The target is the bacterial crossover junction endodeoxyribonuclease RuvC.

Target sequence: MKALGVDPGSVVTGYGVVEGAGQKLTHVTSGFLKVGNRPSFPERLGAIYQGLSKIIREYTPEVMAIESLFFSKNVKSAILLGHARGVAILAGVNAGLEVYEYSPLEIKQSVVGYGRADKGQVQEMIRILLSLRETPESNMADALAVAVCHLNTAGSIARIERKESGYRL

Starting nanobody, numbered sequentially along the chain: QVQLVQSGGGLVQAGGSLRLSCAASVRSDSILLAGWYRQAPGKQRELVADIFSSGSTKYADSGKGRFTISRDNAKNTVYLQMNRLKPEDTAVYYCHAVVYLGGIIEAWGQGTQVTVSS

This is the structural model for those sequences.
């Protein structure tokens, strides 16, 4: 199964494609879309949609995994993030992908085995799990982590119950 | 499935040393991440040190320069050497490991009390 993970952002959107085959995780591609240089917010949303649609066409993932939206203290930032996230979801839906959501705690538990894992622990574990030469940047690491979280959850079993599972839609 | 057995805690005077041990029931080459956490009364569990299969290590600021994490792969054991102990280091210490056994599996040790008297 190939999973596309997305870390949505109105300035930088991270993405990662990971393949799970049996118990093996293989890095397919990762990167980010720098859209903050666009003249307007609608054009940034358009760039996110078209960038993700191109990645889906090129790498043919079967599912999209995305971090669940959590409440922000800054209402404006939460709204901007919500728009970027909605556009990312739409790109997946229009390409025929099932879309799954995972909480930050679920992602950290799945990748590091500890729901309070810090950024460095997540980044280094992703590097190890996917056999990367260098520790990925934060945006790419977060996108790869949600993809790995999905592959661990979908490929595993009844252990899904361990926690809050954000399986569906 | 995966068992982590801890030893080496106890009571020590301030300025003293202790070495904590954590023996795993699985081969060391399946352990991707091992570490030590601690929990003082009324506080949340916090990272003390970790070591990755890559050899990378991380130390919490509270123990940096005093604590050393290491692995003995032949014995499937992880160690925490704690030097120049302070009363503030008093806590229950937990071993943690993330292992690969047909998937990613995490495990915790039973906990070891460390008490540092002034």
């Amino acid at each position: 199964m190939k999973a596309l993970g997305v870390d949505p952002g109105s300035v930088v959107t991270g993405y990662g494609v990971v393949e799970g085959a049996g118990q093996k995780l293989t890095h397919v591609t990762s990167g980010f879309l720098k859209v903050g240089n666009r003249p307007s917010f609608p054009e940034r949303l358009g760039a996110i949609y078209q960038g993700l649609s191109k990645i889906i066409r090129e790498y043919t993932p079967e599912v999209m995994a995305i971090e669940s939206l959590f409440f922000s203290k800054n209402v404006k930032s939460a709204i901007l993030l919500g728009h970027a996230r909605g556009v990312a979801i739409l790109a997946g839906v229009n390409a025929g992908l099932e879309v799954y959501e995972y909480s930050p705690l679920e992602i950290k538990q799945s990748v590091v085995g500890y729901g309070r894992a810090d950024k460095g622990q997540v980044q280094e574990m992703i590097r190890i799990l996917l056999s990367l030469r260098e520790t990925p940047e934060s945006n790419m690491a977060d996108a790869l982590a949600v993809a790995v979280c999905h592959l661990n959850t979908a490929g595993s079993i009844a252990r899904i119950e361990r926690k809050e599972s954000g399986y569906r839609l | 499935q995966v068992q982590l057995v801890q030893s080496g805690g106890g009571l020590v005077q301030a300025g003293g040393s202790l070495r904590l041990s954590c023996a795993a029931s699985v081969r060391s080459d399946s352990i991707l991440l091992a570490g030590w956490y601690r929990q003082a009364p009324g506080k949340q569990r916090e990272l003390v040190a970790d070591i990755f299969s890559s050899g990378s290590t991380k130390y919490a600021d509270s123990g940096k320069g005093r604590f050393t994490i290491s692995r003995d792969n032949a014995k499937n054991t992880v160690y925490l050497q704690m030097n120049r102990l302070k009363p503030e280091d008093t806590a229950v210490y937990y071993c943690h490991a993330v292992v690969y056994l047909g998937g990613i599996i995490e495990a915790w040790g039973q906990g070891t009390q460390v008490t540092v008297s002034s």

All structures and binding outcomes here are computed rather than measured.

## Mutant 1: Val98Leu

Q: Does Val98Leu bring about stronger predicted binding than that of the starting design?

A: No, predicted binding weakens sharply. In the binder's CDR3, Val98 only grazes the target's Val112 and Met125. With leucine, no reliable binding arrangement emerges, which suggests that a light contact need not mean room for a longer side chain. The starting design remains the current lead.

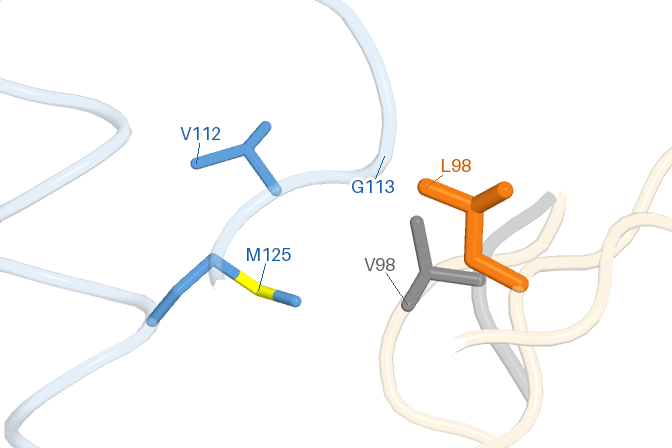
Val98Leu, with the old side chain in gray, the new one in orange, and target residues Val112, Gly113 and Met125 in blue. These views use one predicted model apiece and draw its polar contacts as dashes; the description keeps to bonds found in a majority of the models.

## Mutant 2: Gly103Tyr

Q: Hypothetically, would Gly103Tyr make this nanobody worse at binding or better?

A: Worse, by prediction. Gly103 in CDR3 has no consistent contact with the target, yet tyrosine leaves the binder's placement uncertain. Lost contacts cannot explain this; the loop may need glycine's small size or flexibility.

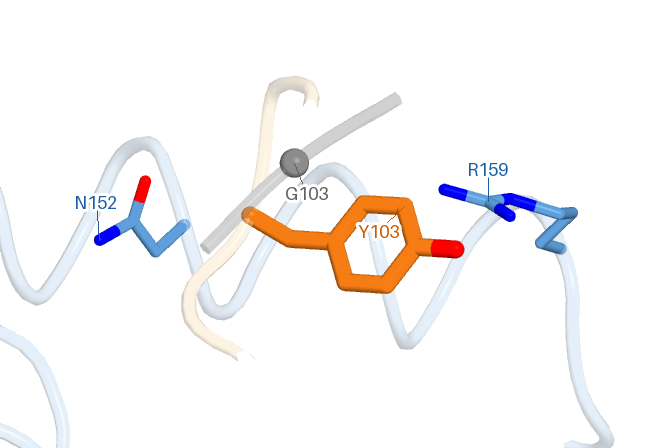
Gly103Tyr, shown with the target's Asn152 and Arg159.

## Mutant 3: Lys58Phe

Q: Does Lys58Phe give better predicted affinity than the current lead has?

A: No, much poorer predicted affinity. Lys58 in CDR2 forms a salt bridge with the target's Asp118. Phenylalanine has no charge to offer that carboxylate, which probably explains why the mutant finds no convincing fit.

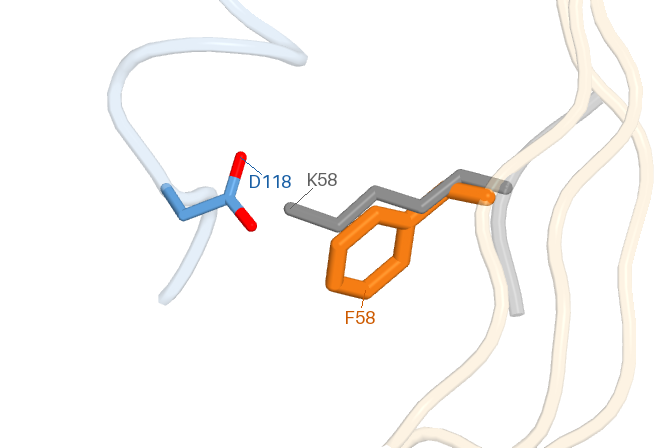
Lys58Phe, shown with the target's Asp118.

## Mutant 4: Gly103Val

Q: Is this binder improved by Gly103Val?

A: It appears not; modelled binding worsens. The CDR3 glycine has no stable contact to lose, but valine also leaves the complex poorly defined. Two quite different side chains now fare badly here, hinting that glycine itself matters to the loop.

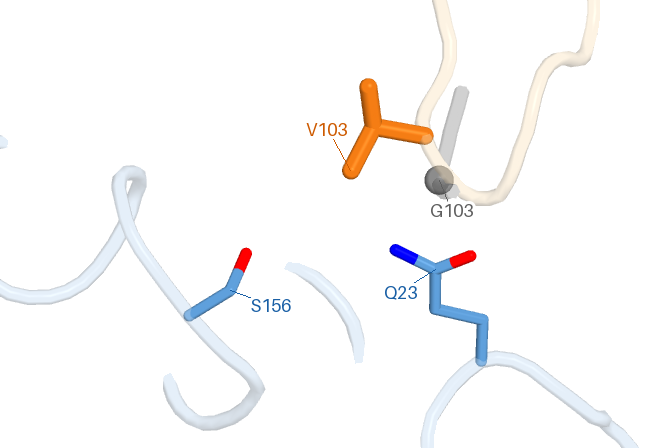
Gly103Val, shown with the target's Gln23 and Ser156.

## Mutant 5: Leu101Asn

Q: Does the Leu101Asn mutant enhance binding to the target?

A: Yes, it greatly enhances predicted binding. Leu101 in CDR3 has no regular partner, whereas asparagine hydrogen-bonds to Gln23 in a target loop. Amides can both donate and accept hydrogen bonds, so the gain plausibly comes from replacing an idle hydrophobic group with a polar match. This mutant becomes the current lead, and Asn101 is carried forward.

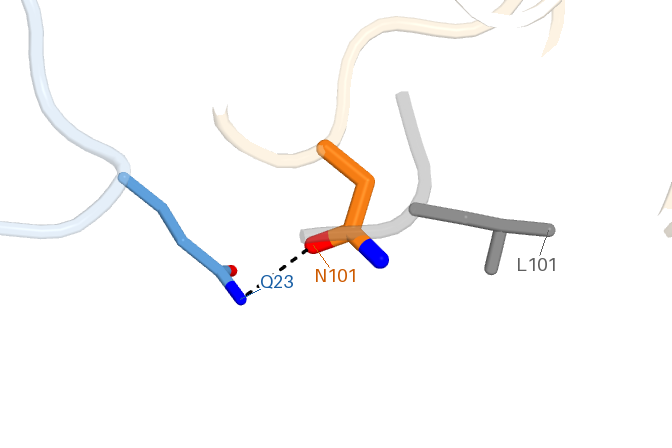
Leu101Asn, shown with the target's Gln23.

## Mutant 6: Ser54Thr

Q: Does Ser54Thr bring about stronger predicted binding than that of the current lead?

A: No, computed binding weakens greatly. Ser54 in CDR2 hydrogen-bonds to the target's Glu124 and Arg127 and rests against its Ile128. Threonine keeps the hydroxyl, yet yields no dependable complex. Its extra methyl may crowd this helical surface.

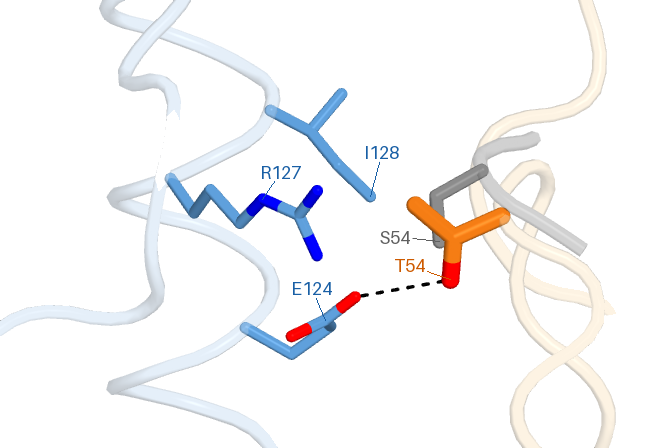
Ser54Thr, shown with the target's Glu124, Arg127 and Ile128.

## Mutant 7: Ser56Lys

Q: Would Ser56Lys make binding worse or better?

A: Worse, as modelled. Ser56 in CDR2 hydrogen-bonds to the target's Glu124. With lysine, the binder sits differently, and the new residue lies against the target's Glu164 and hydrogen-bonds to its backbone. A nearby acid evidently does not guarantee that an added lysine will pair with it.

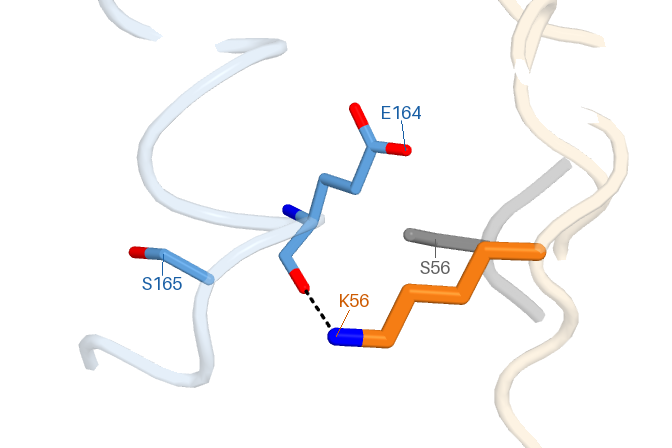
Ser56Lys, with the old binder laid onto the new pose and the target's Glu164 and Ser165 drawn.

## Mutant 8: Ser53Val

Q: Does Ser53Val give better predicted affinity than the current lead has?

A: No, far poorer predicted affinity. Ser53 in CDR2 just brushes the target's Ile128, and valine packs against it. Elsewhere, however, binder Tyr37 loses its hydrogen bond to target Gln121, and binder His96 loses both its packing against target Gly113 and its hydrogen bond to that backbone. The local gain seems to disturb the wider fit.

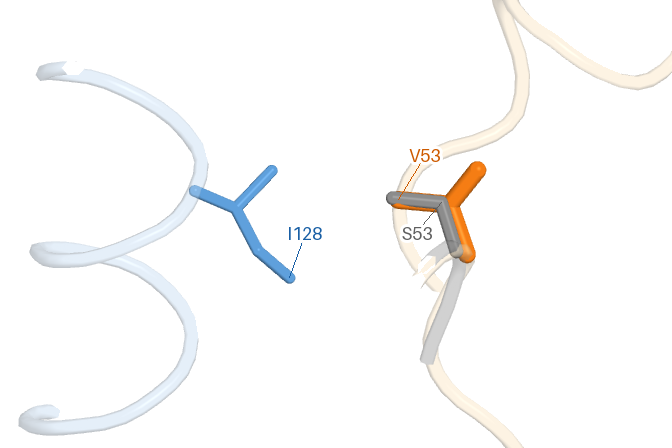
Ser53Val, shown with the target's Ile128.

## Mutant 9: Lys58Phe

Q: With Asn101 now in place, is the binder improved by Lys58Phe?

A: It appears not; predicted binding worsens greatly. The mutation again removes CDR2's salt bridge to the target's Asp118, and no clear docking position results. The new CDR3 hydrogen bond apparently cannot compensate.

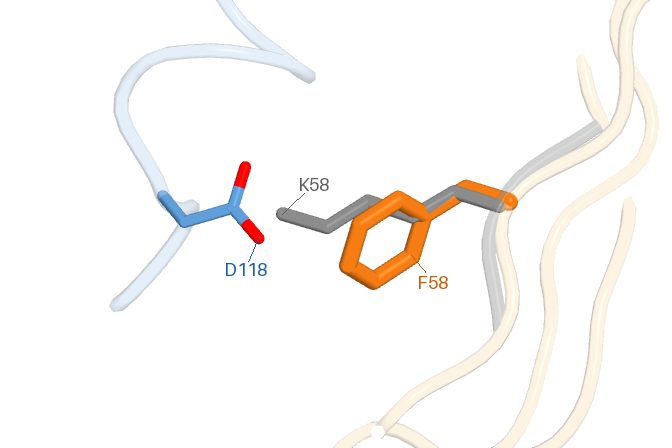
Lys58Phe laid onto the earlier design's pose, with the target's Asp118.

## Mutant 10: Gly102Gln

Q: Does the Gly102Gln mutant enhance binding?

A: No, it markedly reduces predicted binding. Gly102 in CDR3 makes glancing contact with the target's Gln23, Asn152 and Arg159. Glutamine might seem suited to these polar neighbours, but the binder can no longer be placed reliably. Space or backbone geometry may be the constraint.

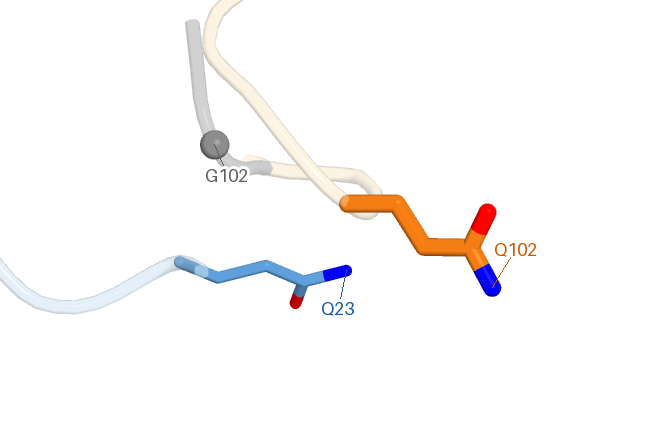
Gly102Gln laid onto the earlier design's pose, with the target's Gln23.

## Mutant 11: Tyr100Asp

Q: Does Tyr100Asp strengthen predicted binding over the current lead?

A: No, predicted binding becomes much weaker. Tyr100 in CDR3 lies against the target's Leu25 and Leu129 and hydrogen-bonds to its Asn152. Aspartate gives no well-defined complex, probably because a short, charged side chain supplies neither the ring's hydrophobic surface nor its reach.

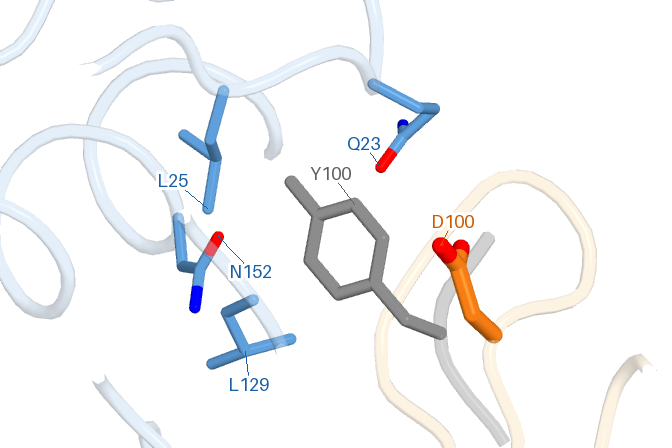
Tyr100Asp, shown with the target's Gln23, Leu25, Leu129 and Asn152.

## Mutant 12: Ile104Leu

Q: Hypothetically, would Ile104Leu make this a worse binder or a better one?

A: Worse, the prediction says. Ile104 in CDR3 contacts the target's Ser110 and Val111; leucine keeps Val111 but trades Ser110 for Met125 and Leu129. Binder Tyr100 gains a hydrogen bond to the backbone of target Gln23, while binder Leu33 and His96 lose their packing against target Met125 and Gly113, respectively. The losses appear to outweigh the gains.

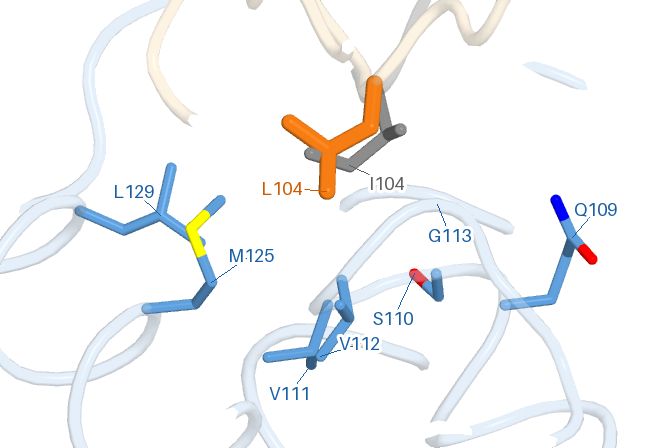
Ile104Leu, shown with the target's Gln109 through Gly113, Met125 and Leu129.

## Mutant 13: Leu32Ile

Q: Does Leu32Ile give better predicted affinity than the current lead has?

A: No, the expected affinity is far poorer. Leu32 in CDR1 nestles against the target's Met125 and Ile128. Isoleucine is similarly hydrophobic but branches nearer the backbone, and no trustworthy fit is found. This patch seems to select for shape as well as chemistry.

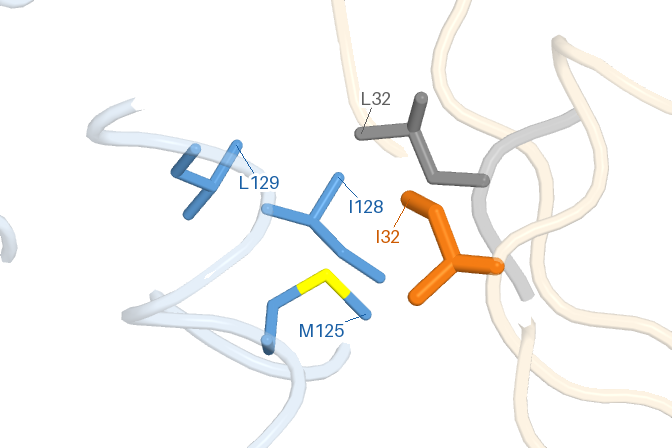
Leu32Ile, shown with the target's Met125, Ile128 and Leu129.

## Mutant 14: Ser54Tyr

Q: Is this binder improved by Ser54Tyr?

A: It appears not; modelled binding is much worse. The CDR2 serine engages the target's Glu124, Arg127 and Ile128, whereas tyrosine leaves the binding mode unresolved. As with threonine, a hydroxyl is not enough, and added bulk is the likely problem.

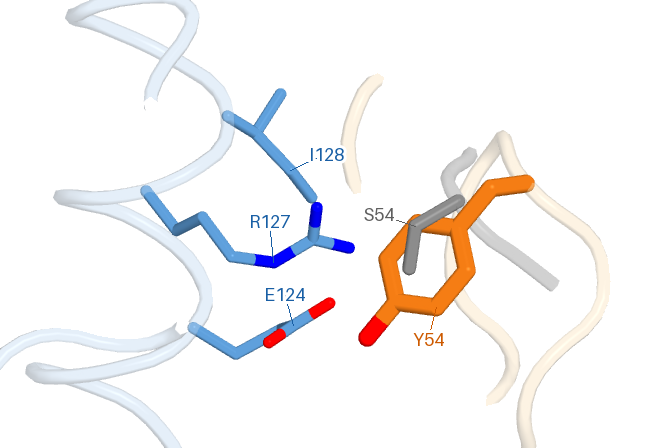
Ser54Tyr laid onto the earlier design's pose, with the target's Glu124, Arg127 and Ile128.

## Mutant 15: Leu33Pro

Q: Does the Leu33Pro mutant enhance binding?

A: No, it severely reduces predicted binding. Leu33 in CDR1 leans on the target's Met125, and with proline no credible complex emerges. Proline has less reach and no backbone amide hydrogen, so it may both forfeit that contact and distort the local fold.

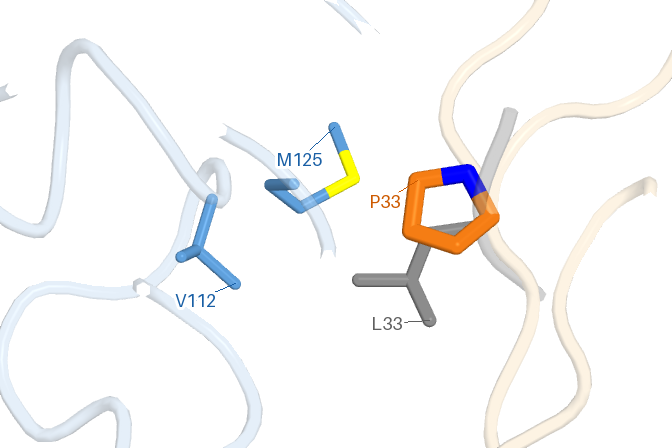
Leu33Pro laid onto the earlier design's pose, with the target's Val112 and Met125.

## Mutant 16: Ile104Pro

Q: Does Ile104Pro bring about stronger predicted binding than that of the current lead?

A: Yes, stronger binding is predicted. Where the CDR3 isoleucine meets the target's Ser110 and Val111, proline fits against Ser110, Val112 and Gly113, where a helix gives way to a loop. Binder Leu33 and His96 gain packing against target Tyr114, and binder Tyr100 gains a hydrogen bond to the backbone of target Ser110. In exchange, Leu33 leaves target Met125, and the binder's framework Tyr37 loses its contacts with target Tyr114 and Gln121. The compact, rigid ring may shape CDR3 to suit this helix end. This mutant becomes the current lead.

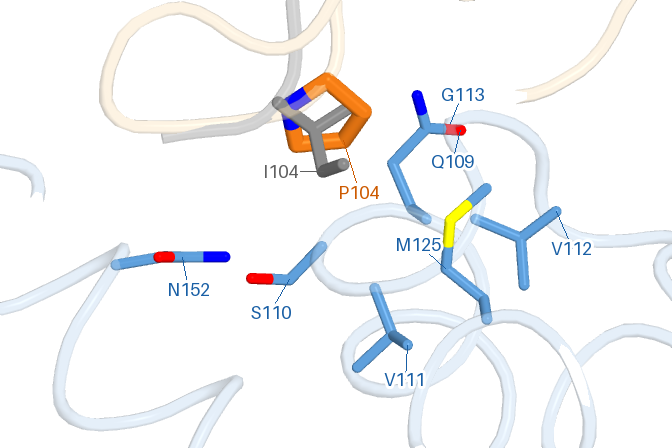
Ile104Pro, shown with the target's Gln109 through Gly113, Met125 and Asn152.

## What this target wants

The best design carries Leu101Asn and Ile104Pro. It is predicted to bind far better than the starting nanobody, with moderate confidence in its modelled interface.

Final sequence: QVQLVQSGGGLVQAGGSLRLSCAASVRSDSILLAGWYRQAPGKQRELVADIFSSGSTKYADSGKGRFTISRDNAKNTVYLQMNRLKPEDTAVYYCHAVVYNGGPIEAWGQGTQVTVSS

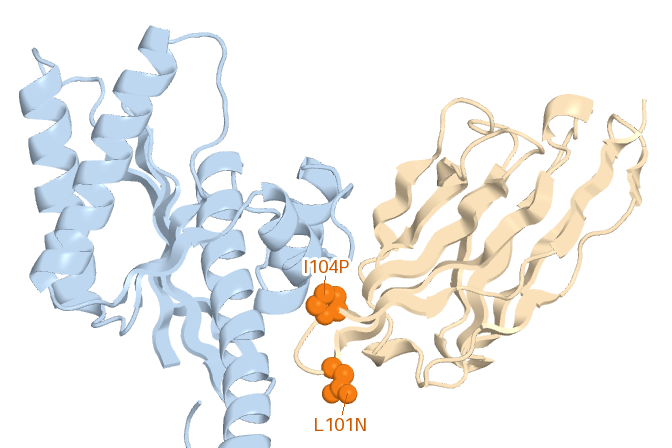
The final complex, with the target in pale blue, the binder in pale orange, and the side chains from Leu101Asn and Ile104Pro as orange spheres.

Against the target's helical Met125 and Ile128, the predictions favor well-shaped hydrophobic side chains, supplied by binder Leu32 and Phe52. Nearby, they favor small hydroxyl residues at binder positions 54 and 56 facing target Glu124, and a positive charge at 58 for target Asp118. Binder Asp50 hydrogen-bonds to target Gln121, although neither it nor Phe52 is tested by mutation.

In CDR3, they favor aromatic Tyr100 against the target's Val111, Leu129 and Asn152, an amide at 101 for target Gln23, glycines at 102 and 103, and proline at 104. Binder Leu33, His96, Val98 and Glu106 gather around target Tyr114.

The predictions disfavor extra bulk at binder positions 53, 54, 56, 98, 102 and 103, removing the charge at 58 or the ring at 100, and proline at 33. Even conservative swaps such as Leu32Ile and Ile104Leu carry a predicted cost.